Engineer: An aspartate near the end of the target meets both a lysine and an arginine of the binder. It belongs to a carrier domain-containing protein from Alkalilimnicola ehrlichii, and its partner is a helical minibinder.

The target sequence is MYVAPRNPTEERIAALWQELLNVEKVGVYDNFFQVGGNSLIASRLLYRIHDVFEVELPLSQLFEATTVAAIAEMVEEQILREVDALSEHEAEALVD

The starting binder is SIEEKFKRLKKAARKEVKKLLREPPHSEEEAEKLLKEPLEKLMEAFIEILEENEDIDEETEEELFKLVIQLMKILFRIWSILYEELVEKKQ

How do they fit together?

Analyst: All the structures and outcomes here are computed predictions, not measurements. That aspartate, Asp84, shares a target helix with Glu76, Ile79, Leu80 and Val83. The binder's first and third helices lie against it, and the third also reaches the target's Leu86, Phe53, Pro8 and Arg12.

Engineer: How does mutating binder Glu85 to Val alter the predicted interaction?

Analyst: It leaves it essentially unaltered, so the starting binder remains the working design. Glu85 forms a salt bridge with target Arg12, while valine finds no lasting partner. That bridge appears dispensable.

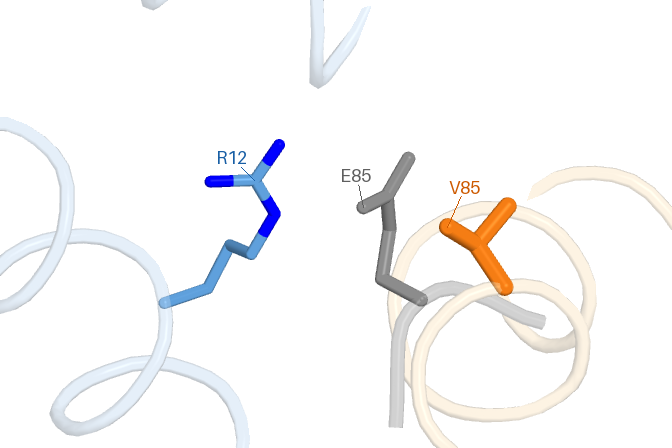
Glu85 to Val near target Arg12, with the old side chain gray, the new one orange and target residues blue. In every panel, a dashed line is a polar contact in that particular model; the text counts only contacts that most of the models share.

Engineer: Would Arg14 to Phe, Ile74 to Val, Leu82 to Arg and Leu86 to Phe, all in the binder, strengthen the modelled grip?

Analyst: No, it weakens greatly, and the mutant cannot be placed reliably. In the working design, Arg14 pairs with target Asp84, Ile74 rests against Glu82 and Val83, and Leu82 meets Pro8. Binder Leu86 has no regular partner. Any of the mutations could contribute.

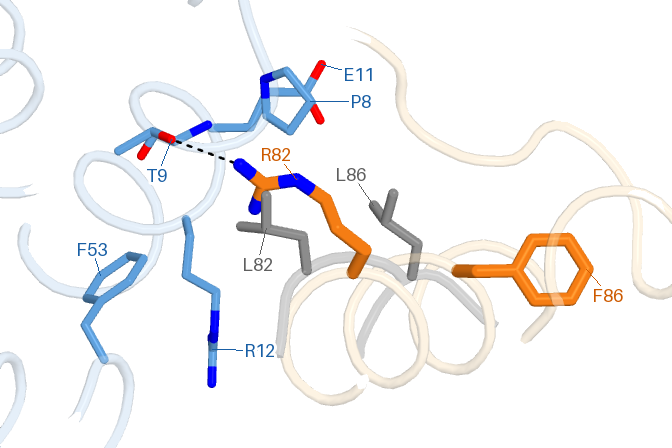
Leu82 to Arg and Leu86 to Phe, with target Pro8, Thr9, Glu11, Arg12 and Phe53.

Engineer: Is binding predicted to be better with Leu21 to Phe, Glu23 to Gln, Lys66 to Glu and Gln70 to Phe?

Analyst: No, worse. Phe21 keeps the leucine's contacts with target Glu76 and Ile79 and adds Leu80, but the backbone hydrogen bonds to Thr9 disappear. Phe70 still meets target Leu86, and binder positions 23 and 66 remain peripheral. Binder Lys10 and Leu71 also lose target Val83, so the cause is hard to locate.

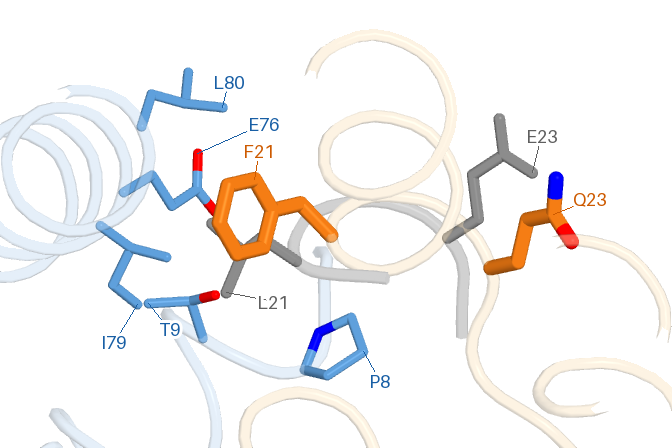
Leu21 to Phe and Glu23 to Gln, with target Pro8, Thr9, Glu76, Ile79 and Leu80.

Engineer: What does Arg14 to Leu alone do to the computed interaction?

Analyst: It diminishes it sharply, leaving no dependable binding position. On the binder's first helix, Arg14 lies along target Leu80 and Val83 and forms a salt bridge with Asp84. Leucine offers a greasy surface but neither the reach nor the charge, which probably explains the loss.

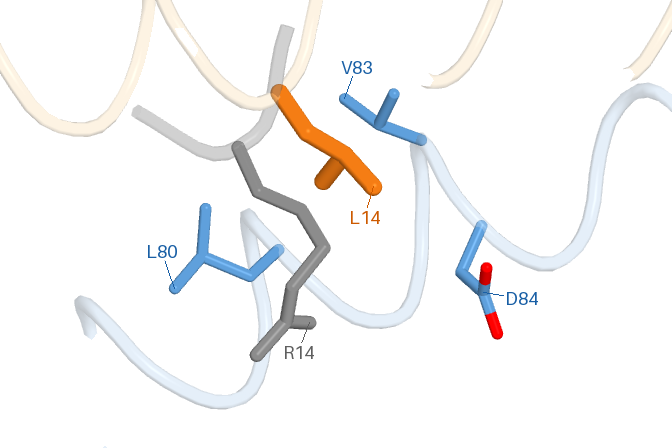
Arg14 to Leu beside target Leu80, Val83 and Asp84.

Engineer: Would Lys10 to Phe, Leu21 to Asn, Glu63 to Arg and Gln70 to Leu tighten the predicted hold?

Analyst: No, it is far weaker, and the mutant's placement is uncertain. The mutations remove the binder's Lys10, which hydrogen-bonds to the backbone of target Asp84, and put a polar group against target Ile79. They also change a neighbor of target Leu86. Their effects cannot be separated.

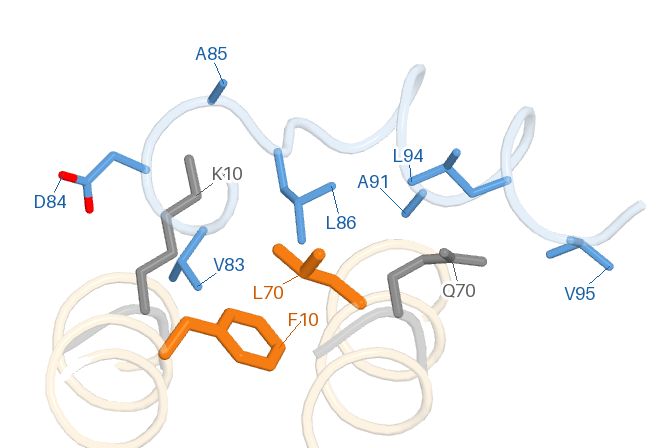
Lys10 to Phe and Gln70 to Leu, laid onto the earlier design's pose near target Val83, Asp84, Leu86 and Leu94.

Engineer: Does the binder do better with Glu3 to Arg?

Analyst: Yes, it is predicted to bind better, and this becomes the working design. Glu3, early in the first helix, has no steady partner, whereas arginine grazes target Glu92. Binder Ile2 and Phe6 also gain target Leu94. Replacing a negative charge with a positive one may help the target's acidic tail settle against the binder.

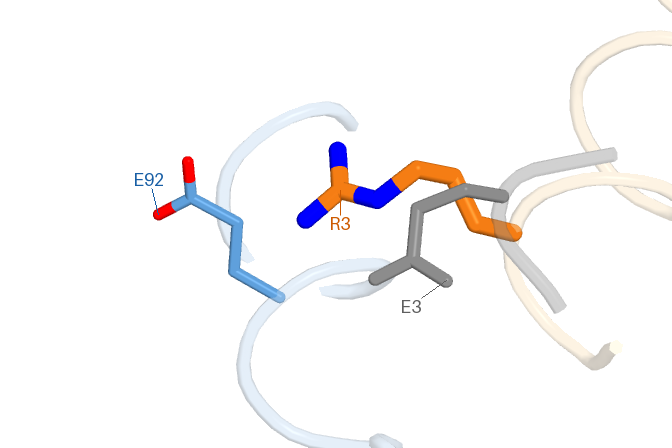
Glu3 to Arg near target Glu92.

Engineer: How does Gln70 to Tyr change the modelled interaction?

Analyst: It is greatly diminished. On the binder's third helix, Gln70 touches target Leu86 and hydrogen-bonds to Ser87. Tyrosine keeps Leu86 but bonds to the backbone of target Glu82 instead. Binder Phe6 and Glu59 lose target Leu94, and Glu63 loses Glu90, suggesting that the bulky ring displaces the tail.

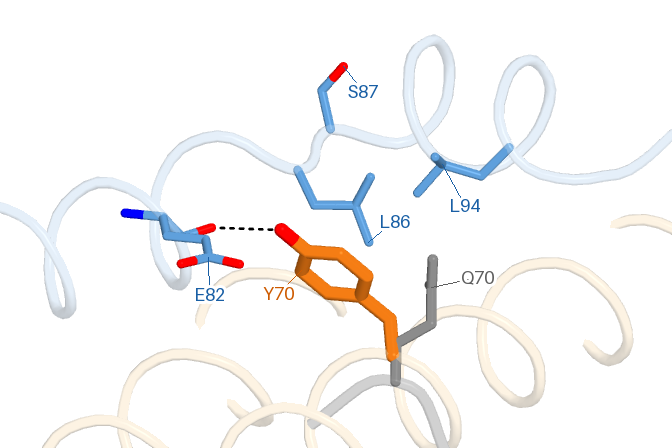
Gln70 to Tyr among target Glu82, Leu86, Ser87 and Leu94.

Engineer: Would Ser1 to His strengthen the grip?

Analyst: No, the predicted grip weakens. The binder's first residue only brushes target Asp96, and histidine makes no lasting contact. So small a change does not really explain the result.

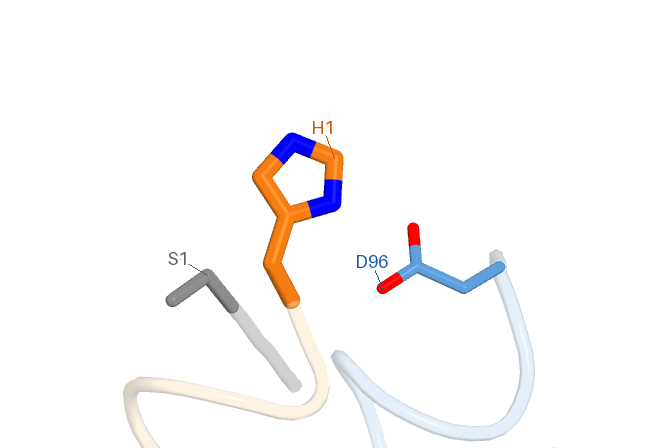
Ser1 to His near target Asp96.

Engineer: Is computed binding any better with Arg14 to Tyr?

Analyst: No, much worse. Tyrosine still touches target Leu80 and Asp84 but cannot form the salt bridge, and binder contacts with target Ile79, Glu90 and Leu94 fall away. Taken with the leucine mutant, this suggests that position 14 needs its positive charge as well as its bulk.

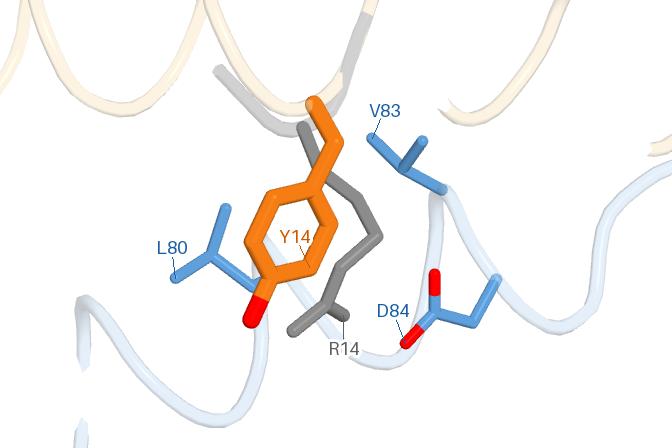
Arg14 to Tyr beside target Leu80, Val83 and Asp84.

Engineer: How does Pro24 to Phe affect the interaction?

Analyst: The predicted interaction is enhanced, so Phe24 joins Arg3 in the working design. From the loop after the binder's first helix, proline touches only target Pro8. The larger ring also covers Arg6, Asn7 and Glu11, and that added surface is the likely benefit.

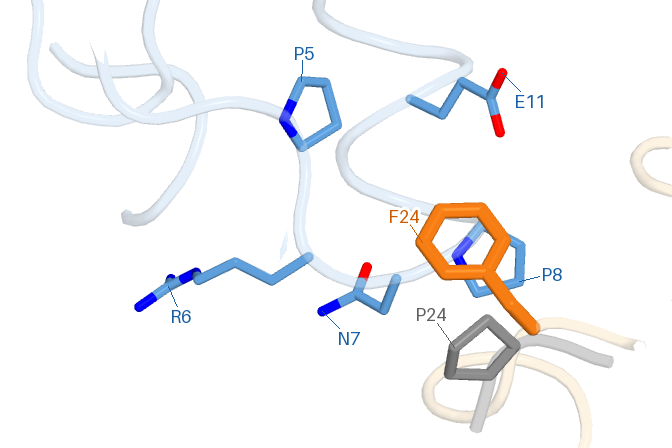
Pro24 to Phe against target Pro5, Arg6, Asn7, Pro8 and Glu11.

Engineer: Would the binder's Glu54 to Pro firm up its hold?

Analyst: No, modelled binding stays roughly where it is, and the mutation is not kept. Proline can stiffen a loop, but neither residue at this loop position engages the target.

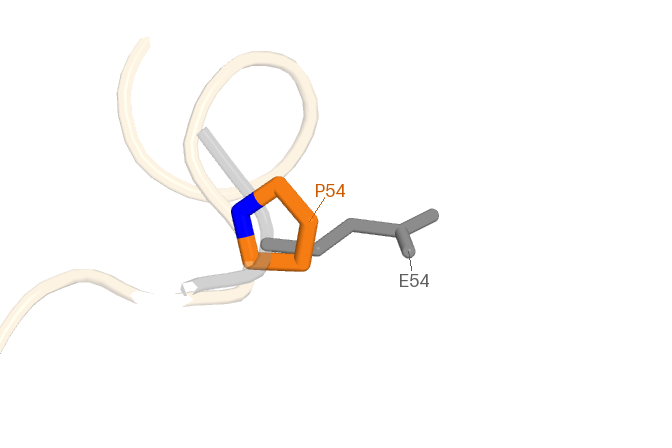
Binder Glu54 to Pro, with no target residue close enough to draw.

Engineer: Does it bind better with Phe24 to Val?

Analyst: No, the prediction is worse. Valine retains target Pro8 but gives up Arg6, Asn7 and Glu11, apparently being too short to reach them. Binder Tyr83 also loses Pro8, and binder Glu85 comes near the like-charged target Glu11.

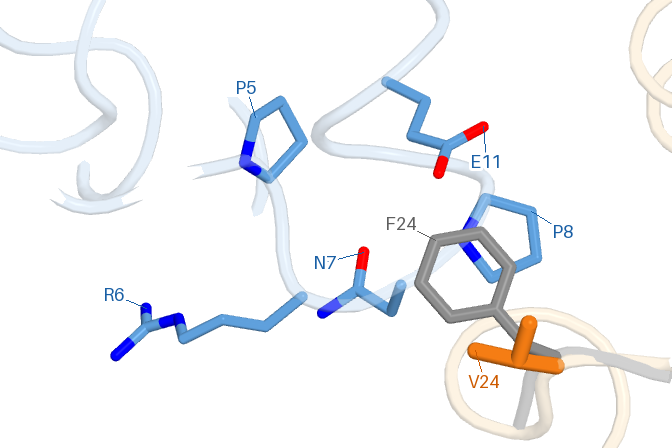
Phe24 to Val near target Pro5, Arg6, Asn7, Pro8 and Glu11.

Engineer: How do Leu21 to Phe, Phe24 back to Pro, Leu82 to Asn and Glu85 to Leu together alter the interaction?

Analyst: It is predicted to be enhanced, and the whole set enters the working design. Phe21 adds target Leu80 while losing the backbone bond to Thr9. Pro24 retreats to target Pro8 alone, which Asn82 also touches, as Leu82 does. Where Glu85 by now has no steady partner, Leu85 lies against target Pro8, Glu11 and Arg12. Leucine may cover some of the patch that Phe24 vacates, but no single mutation can take the credit.

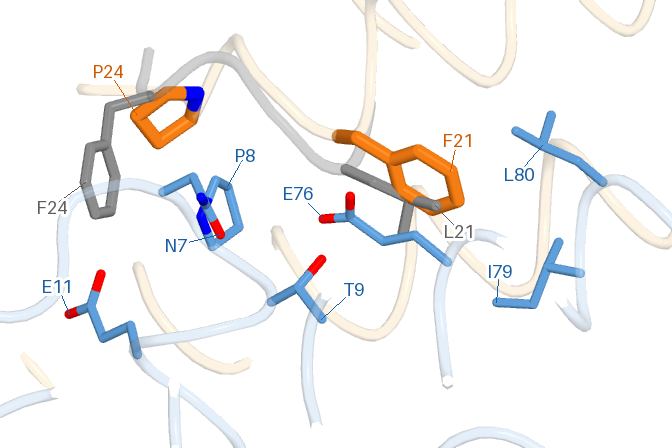
Leu21 to Phe and Phe24 to Pro, with target Asn7, Pro8, Thr9, Glu11, Glu76, Ile79 and Leu80.

Engineer: Would Ser1 to Asp, Phe6 to Asn, Glu63 to Arg and Leu85 to Gln strengthen the computed grip?

Analyst: No, it weakens. Asn6 gives up the ring's contacts with target Ala91 and Leu94, Arg63 also loses Leu94, and Asp1 finds no partner. Gln85 hydrogen-bonds to the backbone of target Pro8 and keeps Arg12, but loses Glu11. Although Arg63 removes a like-charge pairing with target Glu90, the lost nonpolar contact may matter more.

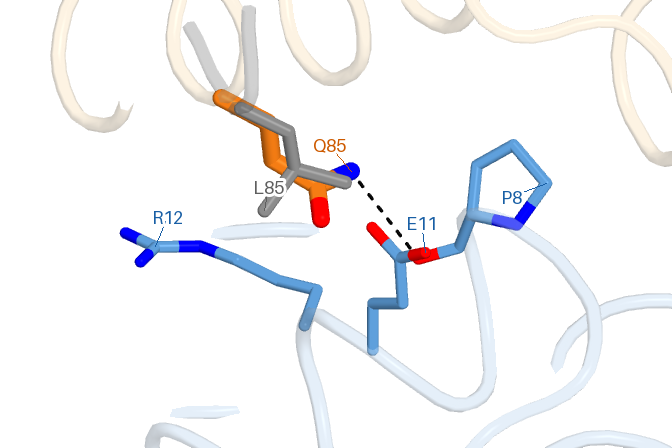
Leu85 to Gln beside target Pro8, Glu11 and Arg12.

Engineer: Is predicted binding better with Val17 to Leu?

Analyst: No, about the same, so valine stays. The longer side chain on the first helix keeps target Leu80 and adds Ile79, which binder Ile78 also regains. Binder Lys18 loses Leu80, however, so the changes may cancel.

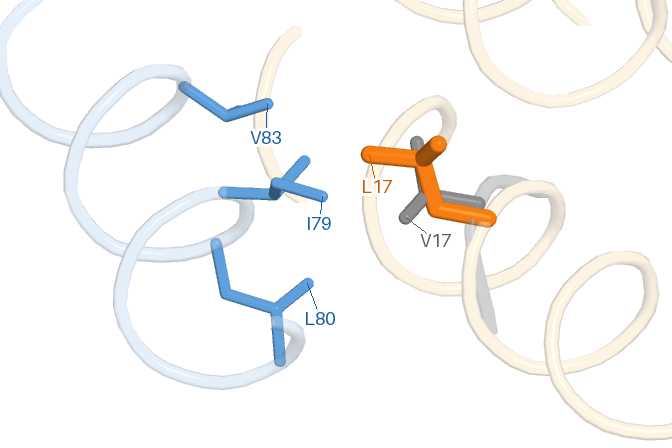
Val17 to Leu beside target Ile79, Leu80 and Val83.

Engineer: What does Ile81 to Val do to the interaction?

Analyst: The modelled interaction is about unchanged, and isoleucine stays. On the binder's third helix, the shorter valine loses target Val52 but keeps Arg12 and Phe53. The extra carbon seems to contribute little.

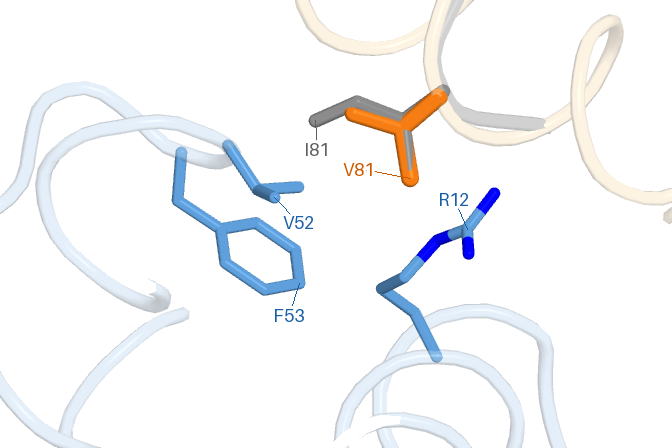
Ile81 to Val beside target Arg12, Val52 and Phe53.

Engineer: Would Ser1 to Asn, Val17 to Lys, Leu67 to Lys and Leu85 to Ile improve the hold?

Analyst: No, the predicted hold is far weaker, with no trustworthy arrangement of the complex. Binder Val17 and Leu67 normally meet target Leu80 and Leu86, respectively. Burying charges against those leucines is plausibly costly, though the other mutations may contribute.

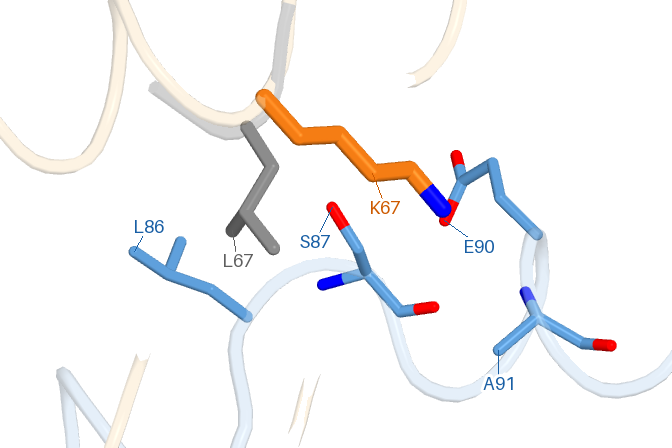
Leu67 to Lys, laid onto the earlier design's pose near target Leu86, Ser87, Glu90 and Ala91.

Engineer: Does it bind better with Ser1 to Thr, Arg22 to Lys, Ile81 to Phe and Leu85 to Tyr?

Analyst: No, the computed result is far worse. Lys22 loses the arginine's salt bridge with target Glu76 and its contact with Asn7. Phe81 loses target Val52, although its backbone bonds to Arg12, and Tyr85 adds a hydrogen bond to target Glu11. Thr1 has no partner, and binder Ile2 and Phe6 lose contacts with the target's tail. The new bonds do not appear to compensate.

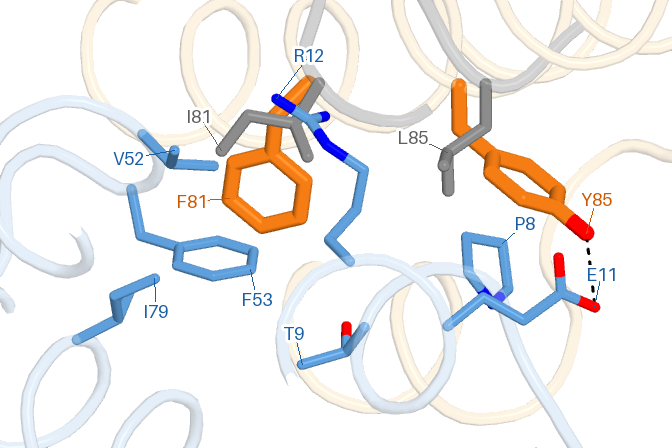
Ile81 to Phe and Leu85 to Tyr, with target Pro8, Glu11, Arg12, Val52 and Phe53.

Engineer: Which design comes out best overall?

Analyst: The one carrying Glu3 to Arg, Leu21 to Phe, Leu82 to Asn and Glu85 to Leu. It is predicted to bind far better than the starting binder, with a confidently modelled interface.

Its sequence is SIREKFKRLKKAARKEVKKLFREPPHSEEEAEKLLKEPLEKLMEAFIEILEENEDIDEETEEELFKLVIQLMKILFRIWSINYELLVEKKQ

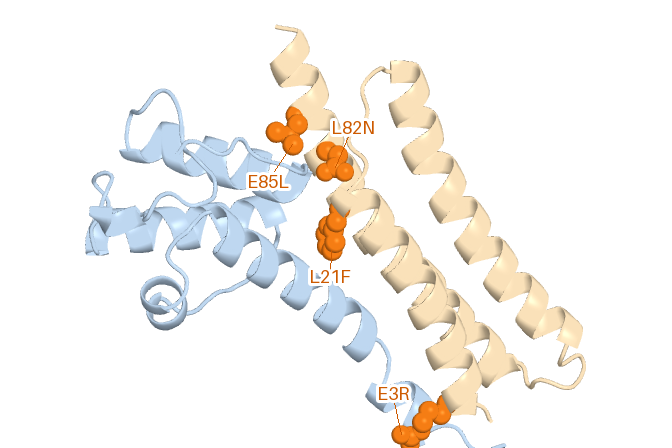
The final complex, with the target pale blue, the binder pale orange and side chains that differ from the start as orange spheres.

Engineer: What does this target want from a binder?

Analyst: The predictions favor positive side chains facing its acidic residues. Binder Arg14 opposite target Asp84 has the strongest support, followed by Arg3 near Glu92. Lys10 at Asp84, Arg22 at Glu76 and Arg77 at Glu54 and Glu82 fit the pattern, though none is tested alone.

They also favor nonpolar cover for the target's exposed hydrophobic residues: binder Val17 and Phe21 at Leu80, Leu67, Leu71 and Ile74 around Val83 and Leu86, and Ile2 and Phe6 at Leu94. Around target Pro8, they favor a broad nonpolar contact, either Phe24 or, with its accompanying mutations, Leu85. Binder positions 17 and 81 tolerate modest changes in size.

They disfavor replacing the binder's Arg14 with an uncharged residue, Gln70 with tyrosine or Ser1 with histidine. Less certainly, they argue against putting charged or polar side chains where the binder covers the target's leucines.